# Designing a minibinder against BrxF

Our target was the BREX-3 system P-loop-containing protein BrxF, from Alphaproteobacteria.

Target sequence: MIDHRAAARDAKRLLDVTGMSGGKPVLLAGDDNDRRVTLAALSELVGVLPINLNVALAQTLIDSAGTRADVGAIIAAMEPASPVLLLDRIQILLLPQLRTNAIDVLCRVARRRAICASWPGRLEQGRLRYADPDHPECLDEDATRALVLDLSTNEGTYE

Starting binder sequence: MKKEEIEELLIEYFKNKKKFKKMSIKTKKEFFRKLLKSFKDTDDHYLWFILNFAILEFVFSNQ

The two are predicted to dock like this:
């Protein structure tokens, strides 16, 4: 069984280091339950509630319909008093109508804010992957573009 | 709102696009705000996908 509190402490260490250097997004990769419980533990550690991006970004886009939207800027402006952003449920970033790469967006936000996002796709052979190649929401990116915390291999991490 | 009621509204949206296209942008925004509010407490990934798809279709068709 994975130690979700230890994983949350690891995620916080990554946020503290990477955010100060204009860094990469921290991504939680693994089973839905492991990501959810780890993100909840991280939320307690840093005193910040997770943002359901499927709701929050959709709401902002509805309100601004009729004008052009910069998705990265919208996300970066969320919770301005918060020292970090915790992003839950980010599947809206993977929809092809948005005409943007989810990893590109998260990287752009990470240059301005320390962020940790729950990654809904897979981590395979050093690649961040989502959907099958024949689907329009397919994504396949080099995992080194982010700081990926692989929850499937975190069992022996006692720190 | 019940999950089945939400599904029926989405089906009606997709079946009645001509009617929906004629609505004012204000009326369209209210429709999607109402749906989004109803979904915020559900964990049905399929409904989230369909709702977000419909919202993005609306957003980018009104630029």
């Amino acid at each position: 069984m994975i130690d979700h509190r230890a994983a949350a402490r690891d995620a916080k260490r990554l946020l503290d280091v990477t955010g100060m250097s204009g860094g990469k997004p921290v991504l939680l990769a693994g089973d839905d339950n492991d990501r959810r419980v780890t993100l909840a533990a991280l939320s307690e550690l840093v005193g910040v509630l997770p943002i359901n991006l499927n709701v929050a970004l959709a709401q902002t886009l509805i309100d601004s319909a009729g004008t052009r939207a910069d998705v990265g800027a919208i996300i970066a402006a969320m919770e301005p008093a918060s020292p970090v952003l915790l992003l839950d449920r980010i599947q809206i970033l993977l929809l092809p109508q948005l005409r943007t790469n989810a990893i590109d967006v998260l990287c752009r936000v990470a240059r301005r804010r320390a962020i940790c996002a729950s990654w809904p796709g897979r981590l395979e052979q050093g690649r961040l992957r989502y959907a099958d190649p024949d689907h329009p929401e397919c994504l396949d990116e080099d995992a080194t573009r982010a700081l990926v915390l692989d929850l499937s291999t975190n069992e022996g991490t006692y720190e | 709102m019940k999950k089945e009621e939400i599904e029926e509204l989405l089906i009606e949206y997709f079946k009645n696009k001509k009617k929906f296209k004629k609505m004012s942008i204000k009326t369209k925004k209210e429709f999607f705000r109402k749906l989004l509010k109803s979904f915020k407490d559900t964990d049905d990934h399929y409904l989230w996908f369909i709702l977000n798809f419909a919202i993005l279709e609306f957003v980018f068709s009104n630029q």

All the structures and binding effects here were computed, and none was measured.

## The binder's tail and the end of helix 4

We began with the binder mutations Phe32Val+Gln63Asn, a variant predicted to bind far less tightly than the start, which remained the incumbent. Phe32, on helix 3, had rested against target Ile62, while Gln63, in the tail, only grazed the target. The variant had no reliable placement. Valine may have been too short to reach Ile62, though neither mutation was tested alone.

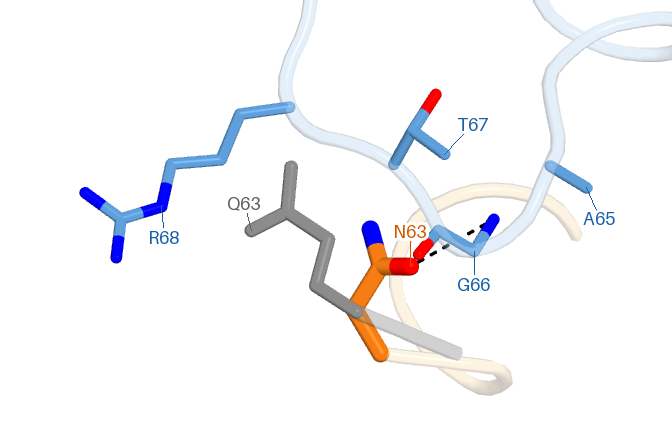
Gln63Asn near target Ala65, Gly66, Thr67 and Arg68, with the old side chain gray, the new one orange and target residues blue. In every panel, a dashed line is a polar contact in that particular model; the discussion ignores those that don't recur across predictions.

According to the structural model, round two's Ile25Leu+His45Lys+Phe60Asn increased binding, giving us a new incumbent. On helix 4, Phe60 had lain against target Gln97 and Leu98. Asparagine instead hydrogen-bonded to the Gln97 backbone and met target Arg99, suggesting that this edge suited a small polar group. Binder Asn62 also gained a backbone hydrogen bond with target Gly66. The binder's Leu25 only brushed target Ala65 and its Lys45 had no steady partner, but either might have contributed.

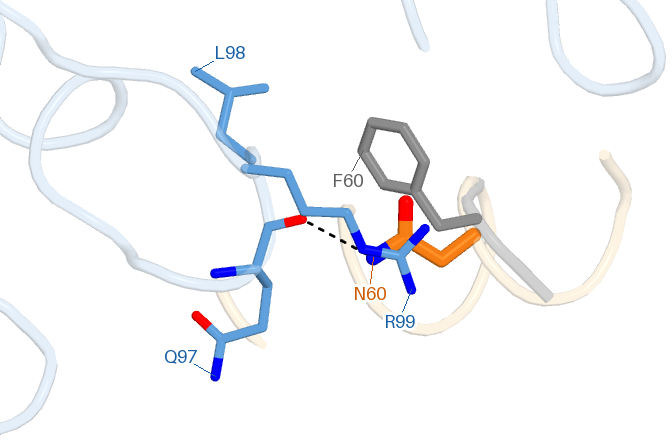
Phe60Asn beside target Gln97, Leu98 and Arg99.

## Around target Ile62 and Asp63

Consider Lys29Trp+Phe32Trp+Phe58Ile, in round three. Relative to the incumbent, predicted affinity was sharply lowered. The original side chains had all gathered around target Ile62, with Lys29 also hydrogen-bonding to the backbone of target Asp63 and Ala65. No convincing complex emerged afterward, perhaps because the bulky tryptophans crowded this patch.

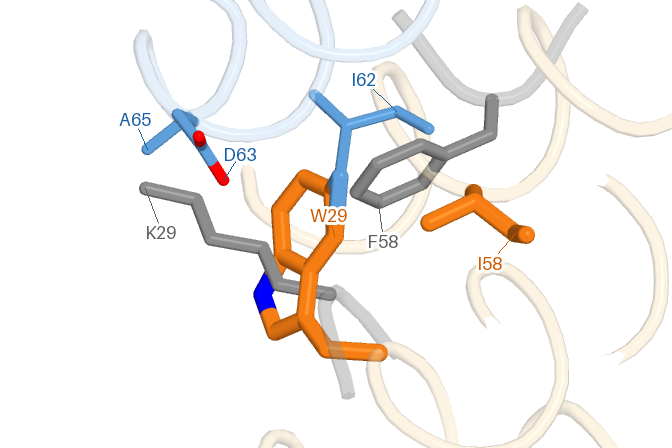
Lys29Trp+Phe58Ile with target Ile62, Asp63 and Ala65.

Here was the call for Lys29Glu+Arg33Asn+Phe58Trp in round four: predicted binding was far down. Glu29 still touched target Ile62 but lost lysine's backbone hydrogen bonds. Position 33 traded a salt bridge with target Asp63 for a hydrogen bond to target Gln59. Trp58 kept phenylalanine's partners, although the binder's bond to target Gly66 disappeared. Removing positive charges and adding a negative one near an aspartate was a plausible cause.

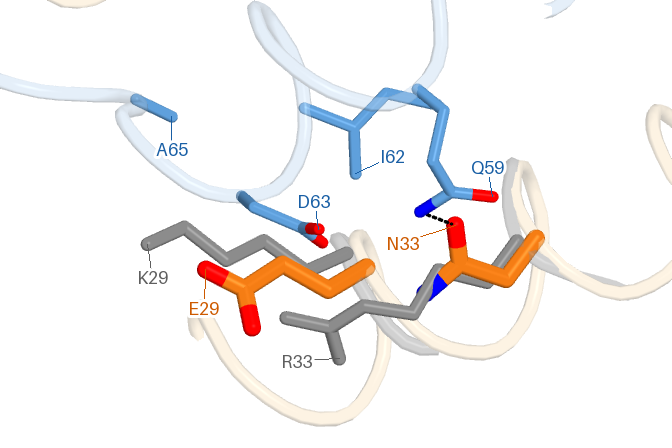
Lys29Glu+Arg33Asn with target Gln59, Ile62, Asp63 and Ala65.

## Target Leu95 and its polar surroundings

Taken as a whole, round five's Phe53Tyr+Leu56Phe variant was expected to bind less tightly than the incumbent. On helix 4, Tyr53 stayed against target Gln97, while Phe56 kept leucine's partners and added target Leu61 and Ile92. However, binder Trp48 lost target Val55, and binder Asn52 moved from target Ile92 to Leu95. The larger side chains may have gained their reach at their neighbors' expense.

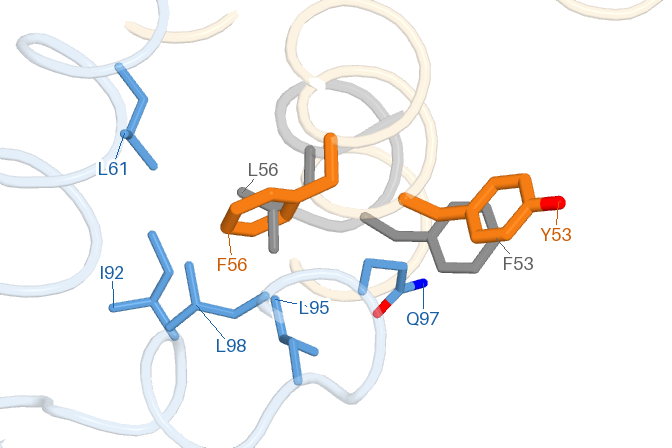
Phe53Tyr+Leu56Phe among target Leu61, Ile92, Leu95, Gln97 and Leu98.

In round six, the model indicated that Trp48Arg+Asn52Gln+Gln63Glu increased binding, and all three were carried forward. Gln52 kept the contact with target Ile92, added Leu95 and hydrogen-bonded to target Asn54. In the tail, Glu63 turned a glancing contact into a salt bridge with target Arg99. Position 48 left target Asn54 and Val55 for Gln91, bringing its new positive charge near target Arg89. The added polar bonds, including one from binder Asp41 to target Asn52, may have outweighed that repulsion.

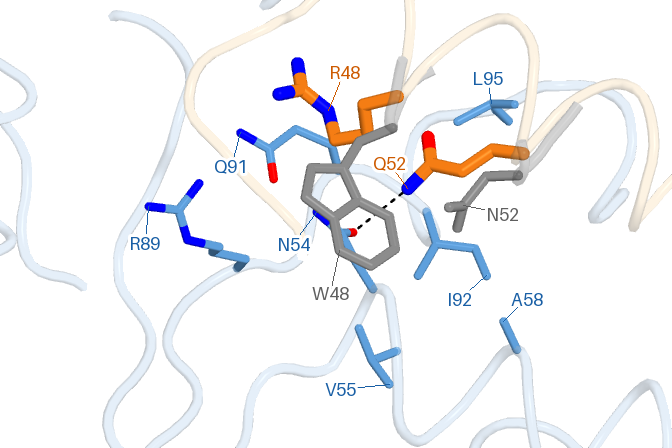
Trp48Arg+Asn52Gln with target Asn54, Val55, Arg89, Gln91, Ile92 and Leu95.

Now consider round seven's Phe49Arg+Phe53Ile. Predicted affinity was raised, and this became the incumbent. Phe49 had lain against target Leu95 and Glu137, whereas arginine formed a salt bridge with that glutamate. Ile53 kept the contact with target Gln97 and picked up Leu95. The pair seemed to divide the work, one matching a charge and the other covering the hydrophobic surface.

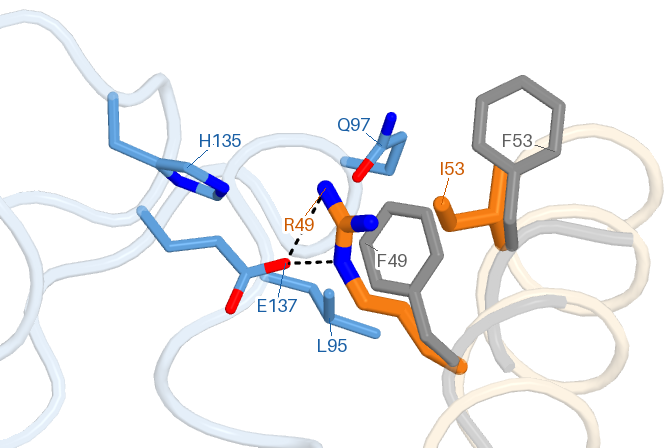
Phe49Arg+Phe53Ile with target Leu95, Gln97, His135 and Glu137.

The call for Asp41Tyr+Arg49Tyr+Ile53Leu, in round eight, was that computed binding went down. Asp41, in the loop before helix 4, had formed a salt bridge with target Arg89, but tyrosine found no lasting partner. Tyr49 gave up the bridge to target Glu137 and leaned on target Leu95, which Leu53 no longer reached. New packing, including binder Phe39 against target Val55, apparently did not repay the lost charge pairs.

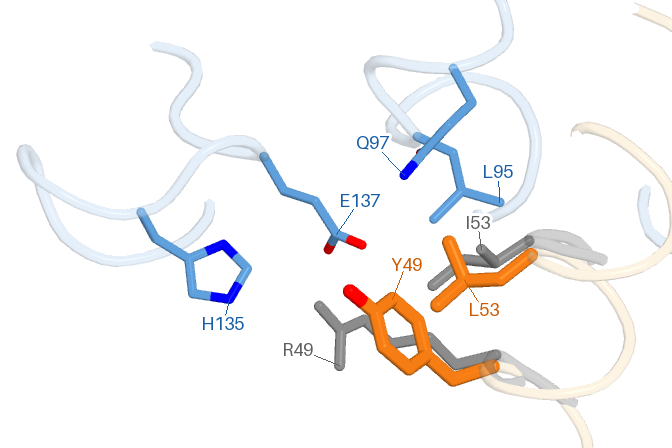
Arg49Tyr+Ile53Leu with target Leu95, Gln97, His135 and Glu137.

Taken together, round nine's Leu36Val+Arg48Tyr+Leu56Arg mutations were predicted to loosen binding greatly. Leu56 had nestled against target Leu95, Gln97 and Leu98, while arginine held no steady contact, probably because charge suited that largely hydrophobic patch poorly. On helix 3, the shorter Val36 lost target Gln59 and Ile62. Tyr48 gained a hydrogen bond to target Tyr130, but the whole binder shifted, and its Leu25 and Lys29 came away from target Ala65.

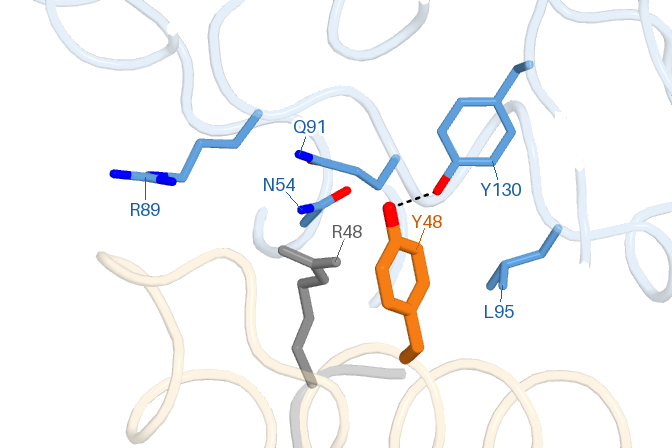
Arg48Tyr with target Asn54, Arg89, Gln91, Leu95 and Tyr130.

According to the model, Phe31Tyr+Gln52Asp decreased binding in round ten. Position 31, on helix 3, had no stable target contact before or after, which pointed toward position 52. Aspartate kept target Ile92 but lost Leu95 and the hydrogen bond to Asn54, although binder Arg48 now bonded to that asparagine's backbone. Unlike an amide, a carboxylate cannot donate a hydrogen bond, and that may have mattered.

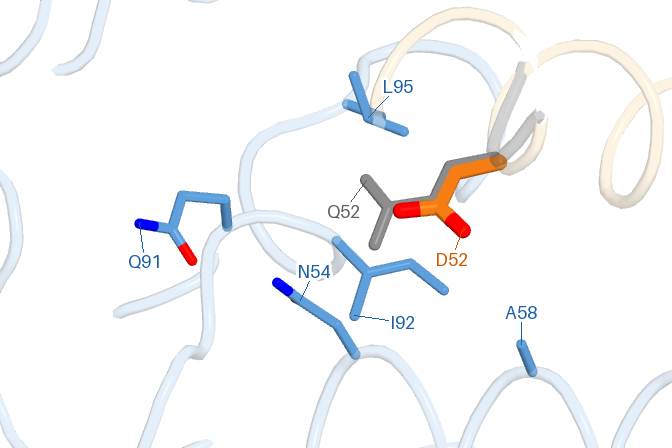
Gln52Asp with target Asn54, Ala58, Gln91, Ile92 and Leu95.

## Helix 4 and its flanking loops

Consider Asp41Glu+Ile55Val+Glu63Asp, in round eleven. Relative to the incumbent, modelled affinity was lowered. Val55 still met target Ile62, as isoleucine had. But Glu41 lost the salt bridge to target Arg89, and the binder's new Asp63 lost the one to target Arg99. Both charges were preserved, so these bridges seemed to depend on side-chain length too.

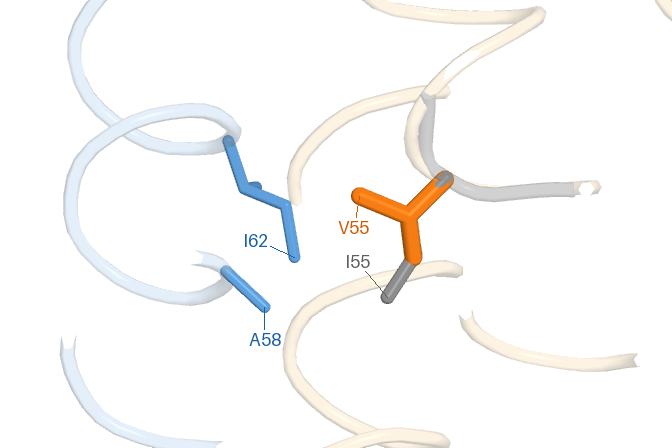
Ile55Val beside target Ala58 and Ile62.

For round twelve's Lys28Gln+Gln52Asn+Phe58Met, the call was that predicted binding was about flat, and the incumbent stayed. Position 28, on helix 3, remained without a steady partner, and Met58 covered target Ile62 and Ala65 as phenylalanine had. Binder Asn52 lost target Leu95 but kept Ile92 and hydrogen-bonded to the backbone of target Asn54. In this company, either amide appeared workable.

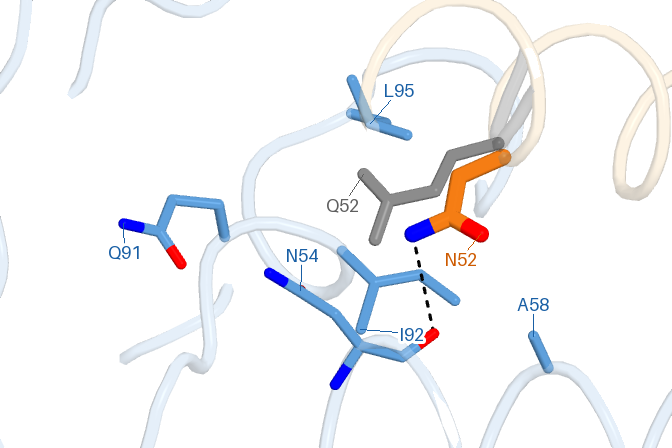
Gln52Asn with target Asn54, Ala58, Gln91, Ile92 and Leu95.

As a whole, round thirteen's Lys45Tyr+Arg48Trp+Asn60Leu variant was expected to bind far less tightly. In the incumbent, Lys45 had by now formed a salt bridge with target Asp32, which tyrosine exchanged for contacts with target Gln91 and Tyr130. Trp48 settled on target Asn54 and Val55. Leu60 could not make asparagine's hydrogen bond to target Gln97, and binder Glu63 lost its bridge to target Arg99. Again, hydrophobic bulk seemed a poor substitute for matched polar groups.

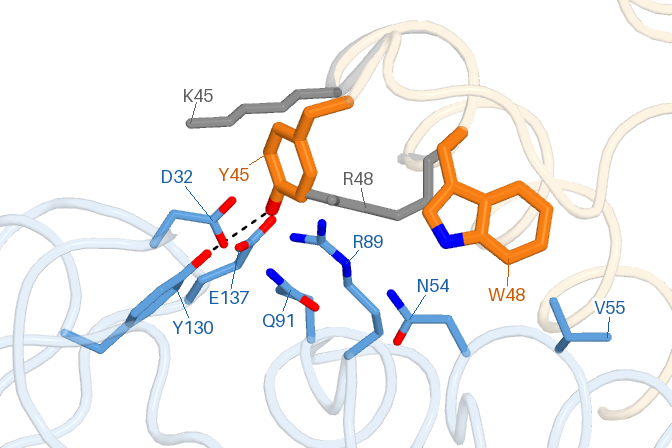
Lys45Tyr+Arg48Trp with target Asp32, Asn54, Val55, Arg89, Gln91 and Tyr130.

The model indicated that Leu25His+Asn60Phe greatly decreased binding in round fourteen. Leu25, on helix 3, had touched target Ala65, and Asn60 had bonded to target Gln97, but the variant could not be placed with confidence. The starting design had docked with Phe60, so the more polar histidine, or the combination, may have been responsible.

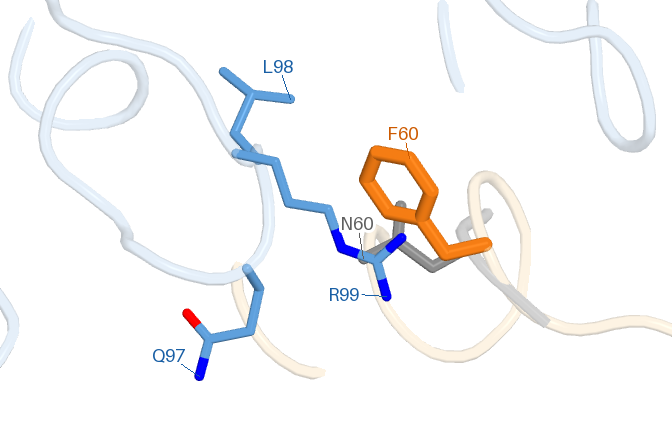
Asn60Phe beside target Gln97, Leu98 and Arg99.

Next, consider Asp41Ile+Glu57Leu+Asn62Leu, in round fifteen. Predicted affinity fell far below the incumbent's, and no dependable binding arrangement emerged. Isoleucine removed the charge that had paired with target Arg89. Binder Glu57 and Asn62 had only skimmed target Gln97 and Gly66, respectively, so the contacts did not fully explain so large a drop.

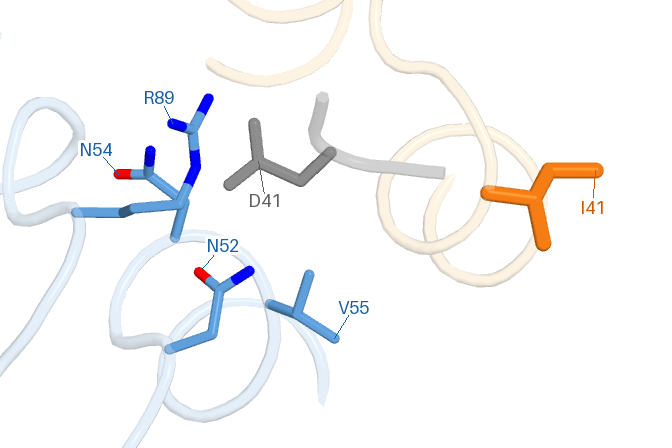
Asp41Ile, laid onto the earlier design's pose, with target Asn52, Asn54, Val55 and Arg89.

Here was the call for Ile55Leu+Asn60Asp+Asn62Tyr in round sixteen: computed binding was far down. Ile55 had pressed against target Ile62, and binder Asn62 had lightly touched target Gly66. Aspartate at 60 may have been unable to replace asparagine's bond to the target Gln97 backbone, but with no trustworthy structure for the variant, that remained conjecture.

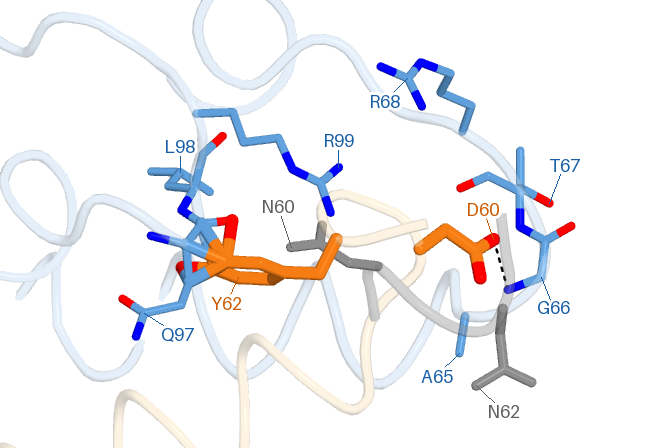
Asn60Asp+Asn62Tyr near target Ala65 through Arg68 and Gln97 through Arg99.

## The whole interface

The best design came from round seven and carried Ile25Leu+His45Lys+Trp48Arg+Phe49Arg+Asn52Gln+Phe53Ile+Phe60Asn+Gln63Glu. It was predicted to bind far better than the start, with a confidently modelled interface.

Final binder sequence: MKKEEIEELLIEYFKNKKKFKKMSLKTKKEFFRKLLKSFKDTDDKYLRRILQIAILEFVNSNE

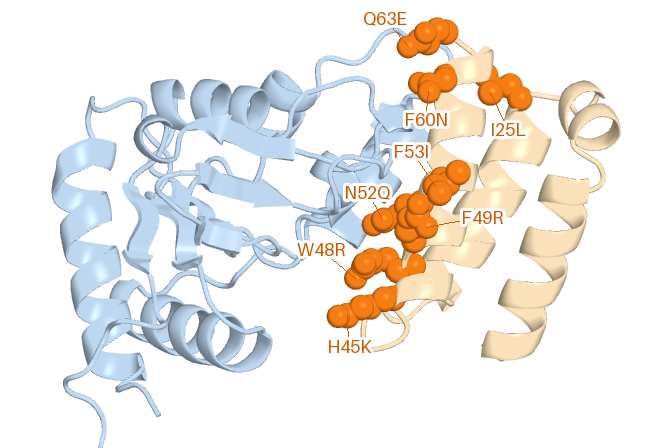
The final complex, with the target pale blue, the binder pale orange and side chains that differ from the start as orange spheres.

So what did BrxF want from a binder? Because mutations always came in groups, each preference was an inference. The predictions favored a hydrophobic center of moderate bulk. Binder Phe32, Leu36, Ile55 and Phe58 surrounded target Ile62, with methionine apparently tolerated at 58. Binder Leu25 and Val59 met target Ala65 and Leu61, respectively, while binder Ile53 and Leu56 covered the patch around target Leu95.

Around that center, the predictions favored complementary charges of suitable reach: binder Arg33, Lys45 and Arg49 for target Asp63, Asp32 and Glu137, and binder Asp41 and Glu63 for target Arg89 and Arg99. They also favored hydrogen bonds from binder Lys29 to the target backbone, from an amide at 52 to target Asn54, and from Asn60 to target Gln97.

The changes to avoid, on these predictions, were larger aromatics in the center, a charge at binder position 56, acids at 29, 52 or 60, and replacements that broke the surrounding salt bridges, even when the charge stayed the same.